Q: What surface does the binder cover? The target is an XRE family transcriptional regulator from Gammaproteobacteria, possibly just one domain, and the binder is an antibody Fv.

Target: MNDREATRELGQAIARRRKEKGLTQAQVAEFMGIEKETVSRIENGAISPTLQRLKQFAEILDCSLSDLFRTEDDRSVALSQDLTEAIRSLSPEEQELVLHFVNEVVRVLNAKGRDQLEDELNREDRSG

Starting binder: VH: EVKLHQSGAELVNPGASVKISCKAPGYSPRMPLTEWVKQRPGHGLEWIGEIDLFDGQTNYNEKFKDKATFTADTSSNTAYMQLSSLTSDDSAVYYCAKLALRYWGQGTTVTVSS VL: DIELTQSPSSMYASLGERVTITCKASQDVDNLLNWFQQKPGKSPKTLIYHATSLMDGVPSRFSGSGSGQDYSLIISSLEFEDMGIYYCLQGFGVPLTFGGGTKLELK

Predicted complex (target, then binder):
């Protein structure tokens, strides 16, 4: 992957995560102490942010530096790694139990509409 | 108030090159880019491109990528634009600008003659 | 490239008159739209940046408005020193692009 393509992909990831957080470019610019035009250049891939600017983006977007370099496909890899780390201290039998629960949850989600299950989870999270 | 100082007028022969300087009084971390703009009588304004004085990153308008070359001297806070293979179409006033074209230099007139 | 269509291309106005100049972008430029004035033989002077923000030292009779694709420069009460050519400029996309200009002349 060449530097120009990497810069474009980074800018797109920043823009996507900013929009997911419901932030405007102006709000990001104010937080970072830079001009709105600079945020626009970075998101459009016209310039590369410095490492210091990347740390500021990660902070306001509530993610790690490595999250900014992830594509959509890389998210499933990161989830797998997090799961592996979370269960690392469990016995092999306990790890198999977790796998069974994961498989059952996935099976339920596939059989039941995502919107319906999401609505139920959101209600319980709010009441918790 | 930001004051940008450009080098003086140039009278040059066809096929030659010219290098225009643009000096700012200080570095601006908010927008480190220096913009370059061409204006010919009756032809409006055209953005040539930009250079980041801190790290030397450049963006060129596709129309000018084979005509203009940007360089910078960070220690003197000076940006340079070199125009190569000059023709009569390159006779124009050239401006530098900073902070997303909020502050403009005084302009440098380039005249290409035979 | 983002096209900016400025209207009118030229106009005559009387002292004290309210003047409105428009700039339409071919796409949303998110208020990254500047207005500048140029007098004969002089360098450009930016009046408005970010669509509505007045540059320091610019008289309060100048104002900017608009959003998205549609922007306006307003001179509330024309003065003799306001004669010249007015341009809009978008800083949202690369390449940066300019309107065709509006020549403002005294009636």
């Amino acid at each position: 992957m060449n530097d120009r393509e990497a810069t474009r992909e980074l800018g797109q990831a920043i823009a996507r995560r900013r929009k997911e957080k419901g932030l405007t470019q102006a709000q990001v610019a104010e937080f970072m102490g830079i001009e709105k035009e600079t945020v626009s250049r970075i998101e459009n891939g016209a310039i590369s942010p410095t490492l210091q600017r990347l740390k500021q983006f990660a902070e306001i977007l509530d993610c790690s530096l490595s999250d900014l370099f992830r594509t959509e496909d890389d998210r499933s890899v990161a989830l797998s790694q997090d799961l592996t780390e979370a269960i690392r201290s469990l016995s092999p039998e306990e790890q198999e139990l977790v796998l069974h629960f994961v498989n059952e949850v996935v099976r339920v989600l596939n059989a039941k509409g995502r919107d319906q299950l999401e609505d139920e989870l959101n209600r319980e999270d709010r009441s918790g | 108030e930001v004051k940008l100082h450009q080098s003086g007028a140039e009278l040059v022969n066809p096929g030659a090159s010219v290098k225009i300087s643009c000096k700012a009084p200080g570095y601006s971390p908010r927008m480190p880019l220096t913009e370059w703009v061409k204006q010919r009588p009756g032809h409006g304004l055209e953005w040539i491109g930009e250079i980041d004085l801190f790290d030397g990153q450049t963006n060129y308008n596709e129309k000018f990528k084979d005509k203009a070359t940007f360089t910078a001297d960070t220690s003197s806070n000076t940006a340079y634009m070199q125009l190569s293979s000059l023709t009569s179409d390159d006779s124009a006033v050239y401006y530098c600008a900073k902070l997303a074209l909020r502050y403009w230099g005084q302009g440098t007139t380039v005249t290409v003659s035979s | 490239d983002i096209e900016l269509t400025q209207s009118p291309s030229s106009m005559y106005a009387s002292l004290g008159e309210r003047v409105t100049i428009t700039c339409k972008a071919s796409q949303d430029v998110d208020n990254l739209l500047n207005w500048f004035q140029q007098k004969p033989g002089k360098s450009p002077k930016t009046l408005i940046y970010h669509a509505t923000s007045l540059m320091d030292g610019v008289p309060s009779r100048f104002s900017g408005s608009g959003s998205g694709q549609d922007y306006s420069l307003i001179i509330s009460s024309l003065e003799f020193e306001d004669m010249g050519i007015y341009y809009c400029l978008q800083g949202f996309g690369v390449p940066l692009t300019f309107g065709g200009g509006t020549k403002l002349e005294l009636k």

A: It covers a polar patch of helix and loop, with charged E35, K36, E37 and R41 followed by N44 and the loop from A46 to S48. Target residues carry no prefix, while H: and L: mark the binder's heavy and light chains, each numbered sequentially. Every structure and effect on binding here is computed, not measured. Each step starts from the parent, the best design so far.

Q: The first step swaps F to Y at position L:92 and G to N at L:93, in CDR-L3. The phenylalanine's backbone hydrogen-bonds to S40 and N44; the glycine has no steady contact. Is this bad news for binding?

A: No, predicted binding rises, and this becomes the parent. L:Y92 keeps both bonds, L:N93 rests against N44, and L:V94 reaches A46, though two heavy-chain contacts go. Filling space beside N44 may help, but neither swap is tested alone.

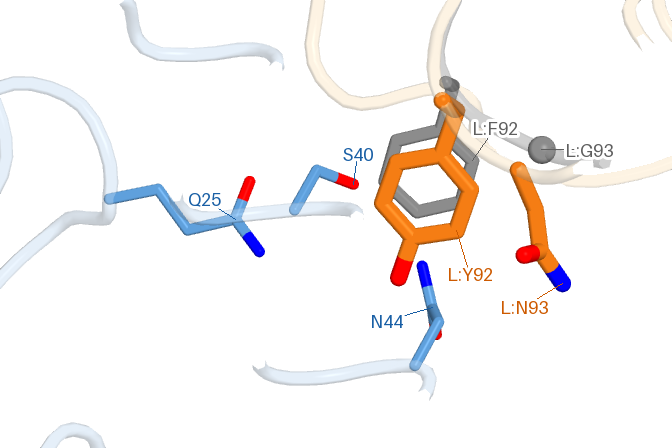
F to Y at L:92 and G to N at L:93 near S40 and N44, with old side chains gray, new ones orange and target residues blue. Throughout, dashed lines are the polar contacts of just the one model drawn; a bond that most other predictions lack is treated as absent in the text.

Q: In CDR-L1, L:D30 makes a salt bridge and backbone hydrogen bond with K36, and L:L32 lies against K36 and E37. Would D to N at position L:30 with L to G at L:32 hurt the grip?

A: Yes, it is expected to weaken, so the parent stays. L:N30 keeps the backbone bond and adds one to Q25, but the salt bridge is gone and L:G32 only grazes K36. Losing both charge and nonpolar cover around that lysine is a plausible cause.

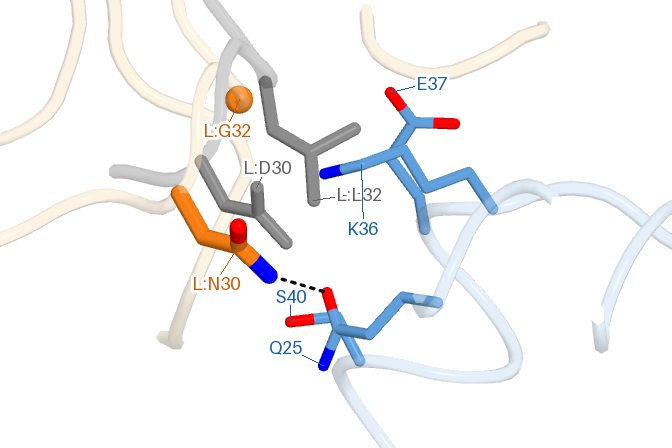
D to N at L:30 and L to G at L:32 near Q25, K36 and E37.

Q: H:M31, in CDR-H1, has no steady contact in the parent. Does M to D at position H:31 tighten or loosen the complex?

A: It tightens the modelled complex and is carried forward. H:D31 only brushes E35, a like charge, so its own contacts don't explain the gain. The backbone of H:P29 now bonds to R53 and H:Q57 settles against S48, suggesting an indirect effect.

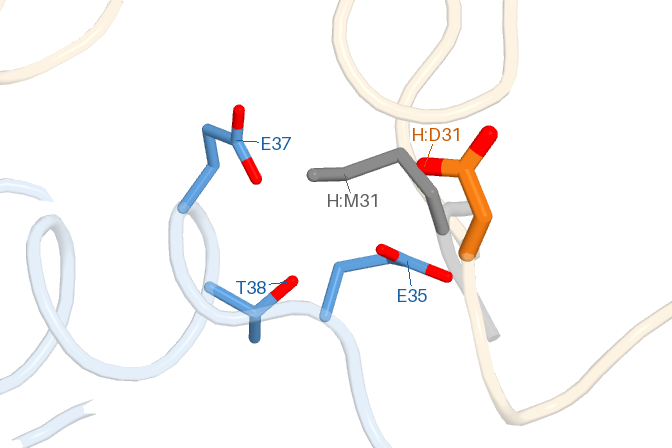
M to D at H:31 near E35, E37 and T38.

Q: Take P to R at position H:29 with L to S at H:33. The proline has that bond to R53, and the leucine skims R41. Favourable or unfavourable?

A: Neither; the prediction is neutral, and the parent stands. H:R29 loses the bond and only grazes the target, while H:S33 holds no steady contact. New interactions elsewhere, including a salt bridge from H:R102 to E37, may compensate.

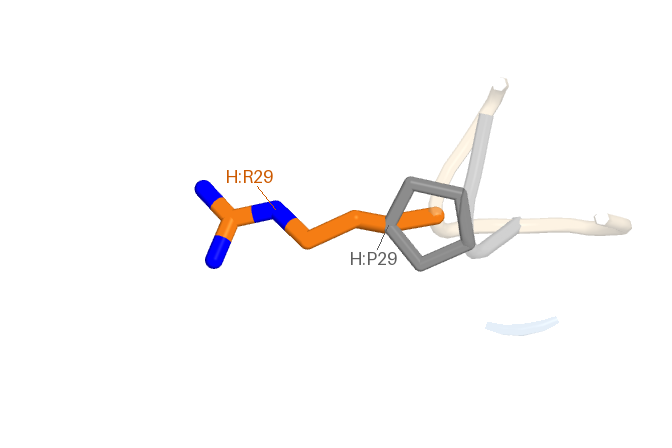
P to R at H:29, with no target residue near enough to draw.

Q: Now R to T at position H:30, Q to E at H:57, Y to F at L:92 and N to S at L:93. The arginine lies along G33 to E35 and salt-bridges E35, the glutamine touches I47 and bonds to the S48 backbone, and both light-chain residues contact N44. Up, down or flat?

A: Predicted binding goes sharply down, and all four are dropped. H:T30 touches only G33, H:E57 loses the S48 bond, and side-chain packing on N44 disappears. Several anchors weaken together, so no single swap can be blamed.

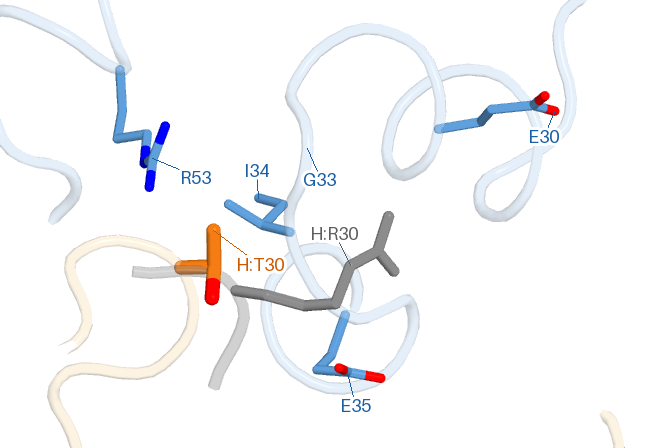
R to T at H:30 near G33, I34 and E35.

Q: H:D31 brushes E35, H:F54 rests on T50, L:L32 covers K36 and E37, and the L:G91 backbone bonds to R41. Is it bad news to swap D to T at position H:31, F to L at H:54, L to Y at L:32 and G to F at L:91?

A: Yes, predicted binding suffers badly, and the parent stays. No reliable bound arrangement emerges, so there are no new contacts to read. The two added aromatic rings might crowd the target's helix, but that is conjecture.

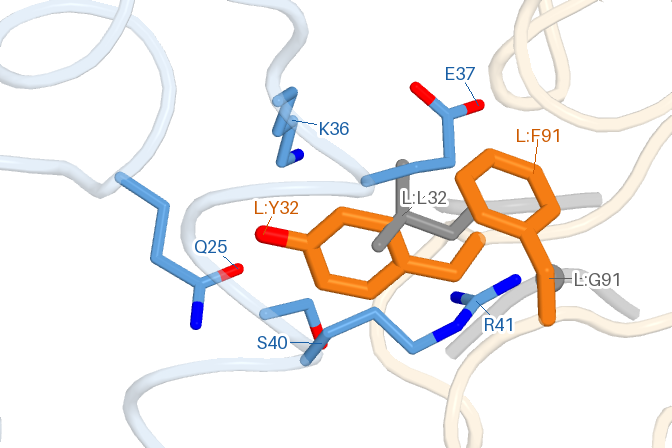
L to Y at L:32 and G to F at L:91, overlaid on the parent's pose near K36, E37 and R41.

Q: H:D55, in CDR-H2, has no lasting contact. Would D to G at position H:55 hurt the grip?

A: No, modelled binding holds steady, and the swap is not kept. The glycine makes no stable contact either, and the bond from H:P29 to R53 lapses at no evident cost. This side chain seems dispensable in this pose.

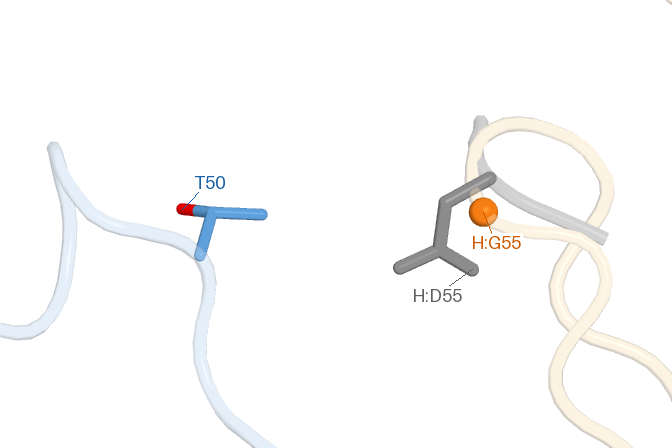
D to G at H:55 near T50.

Q: Consider S to A at position H:28, L to I at H:33, L to A at H:99 and V to I at L:94. The serine has no steady contact, the leucines graze R41 and E35 respectively, and the valine sits against R41 and A46. Tighter or looser?

A: Tighter in the prediction, giving a new parent with a shifted pose. H:I33 meets T38, H:A99 nestles against E35 and L:I94 reaches I47, while H:A28 stays out of contact. H:R30 moves to E30, and H:D52 salt-bridges R53, although H:D31 now lies close to the like charge of E35. Reshaped nonpolar side chains may let the binder seat better, but the credit belongs to the group.

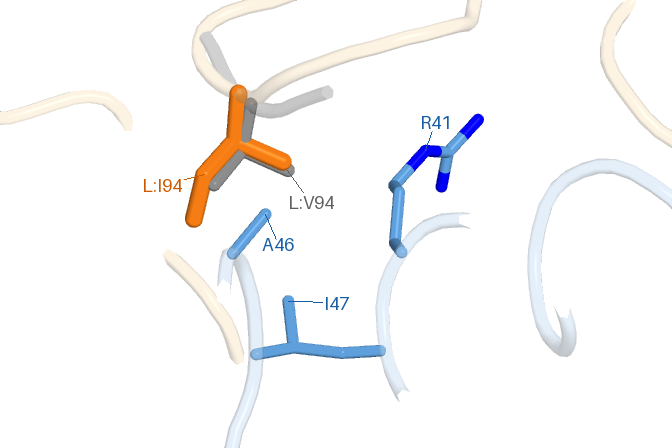
V to I at L:94 near R41, A46 and I47, with the old binder overlaid on the new pose.

Q: H:A100, in CDR-H3, sits against E35 and E37. Is A to S at position H:100 favourable or unfavourable?

A: Neither, by the prediction, so alanine stays. Serine touches the same glutamates, and its hydroxyl apparently adds nothing useful.

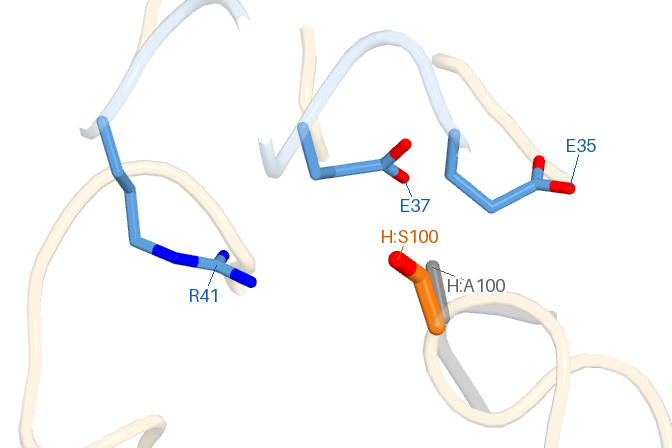
A to S at H:100 near E35, E37 and R41.

Q: Pair that same swap, again replacing the alanine on E35 and E37, with T to D at position L:52, which has no steady contact. Up, down or flat?

A: Flat in the model, and neither is kept. H:S100 packs as before, and L:D52 finds no partner, so its charge is probably too remote to matter.

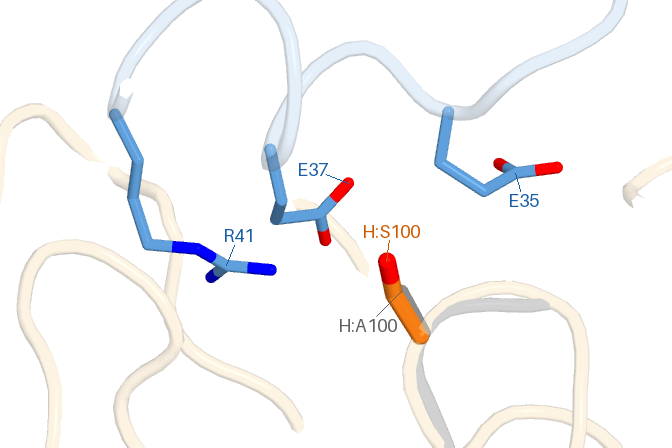
A to S at H:100, from the paired swap, near E35, E37 and R41.

Q: H:T58 also lacks a steady contact. Is T to K at position H:58 bad news?

A: No, the predicted effect is neutral, and the parent remains. The lysine doesn't engage the target either. H:D31 gains a bond to the E35 backbone, as in the previous step, without evident benefit.

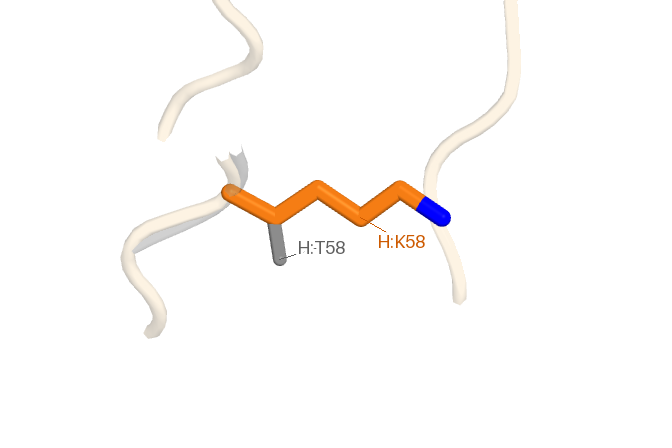
T to K at H:58, with no target residue within drawing range.

Q: H:R30 now salt-bridges E30 and bonds to its backbone. Would R to K at position H:30 hurt the grip?

A: No, binding is expected to hold, though arginine is retained. Lysine keeps the backbone bond and leans on G33 but loses the salt bridge, which suggests that bridge is not essential.

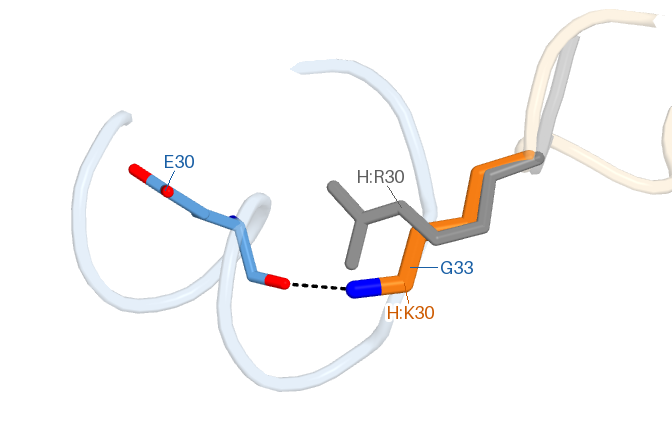
R to K at H:30 near E30 and G33.

Q: L:L32 covers K36 and E37, while L:Y92 touches N44 and bonds to it through its backbone. Do L to I at position L:32 and Y to L at L:92 tighten or loosen the complex?

A: They loosen the computed complex and are discarded. L:I32 keeps E37 but misses K36, and L:L92 only skims its neighbours, losing the N44 bond. Contacts gained elsewhere, including L:N93 to N44, apparently cannot offset the poorer fit; either swap could be responsible.

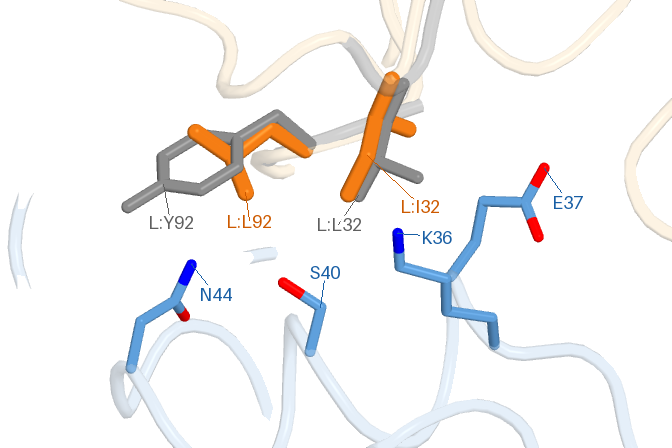
Y to L at L:92 and L to I at L:32 near K36, E37, S40 and N44.

Q: L:G91 bonds to R41 through its backbone. Is G to D at position L:91 favourable or unfavourable?

A: Strongly unfavourable in the prediction, so glycine stays. The aspartate salt-bridges R41, but loses the backbone bond and presses against negatively charged E37. Repulsion and crowding probably outweigh the new bridge. Crowding would also fit the earlier variant with phenylalanine here.

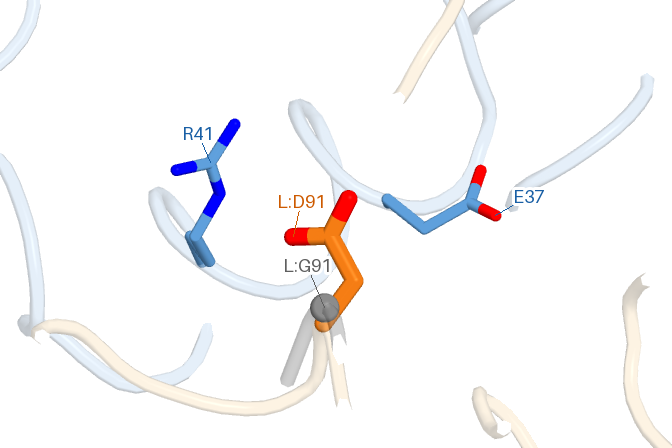
G to D at L:91 near E37 and R41.

Q: Which design is best overall?

A: The parent from the eighth step, with a confidently modelled interface and far better predicted binding than the start. It carries H:A28, H:D31, H:I33, H:A99, L:Y92, L:N93 and L:I94.

Final binder: VH: EVKLHQSGAELVNPGASVKISCKAPGYAPRDPITEWVKQRPGHGLEWIGEIDLFDGQTNYNEKFKDKATFTADTSSNTAYMQLSSLTSDDSAVYYCAKAALRYWGQGTTVTVSS VL: DIELTQSPSSMYASLGERVTITCKASQDVDNLLNWFQQKPGKSPKTLIYHATSLMDGVPSRFSGSGSGQDYSLIISSLEFEDMGIYYCLQGYNIPLTFGGGTKLELK

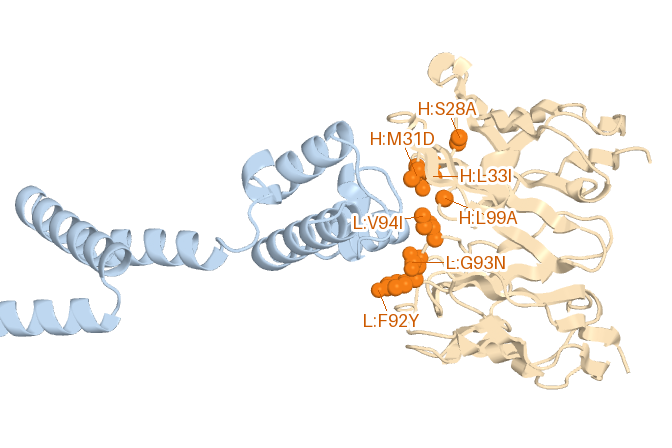
The final complex, with the target pale blue, the binder pale orange and side chains changed from the start as orange spheres.

Q: What does this target want from a binder?

A: The predictions favor complementary charges around a close-fitting centre: acidic H:E50 and H:D52 for R41 and R53, basic H:R102 for E35, and hydrogen bonds from L:H50 to E37 and H:Q57 to the S48 backbone. These are modelled contacts rather than individually tested requirements. Arginine or lysine serves at H:30, and alanine or serine at H:100.

On evidence from grouped swaps, they also favor small H:A99 against E35, isoleucines at H:33 and L:94 against T38 and I47, leucine at L:32 over K36 and E37, and tyrosine and asparagine at L:92 and L:93 beside N44. Aspartate at H:31 beats methionine, for unclear reasons.

They offer no reward for added charge at L:52 or H:58, and argue against thinning the contacts with K36 and N44. Glycine is the clear preference at L:91, where an acid that reaches R41 also runs into E37.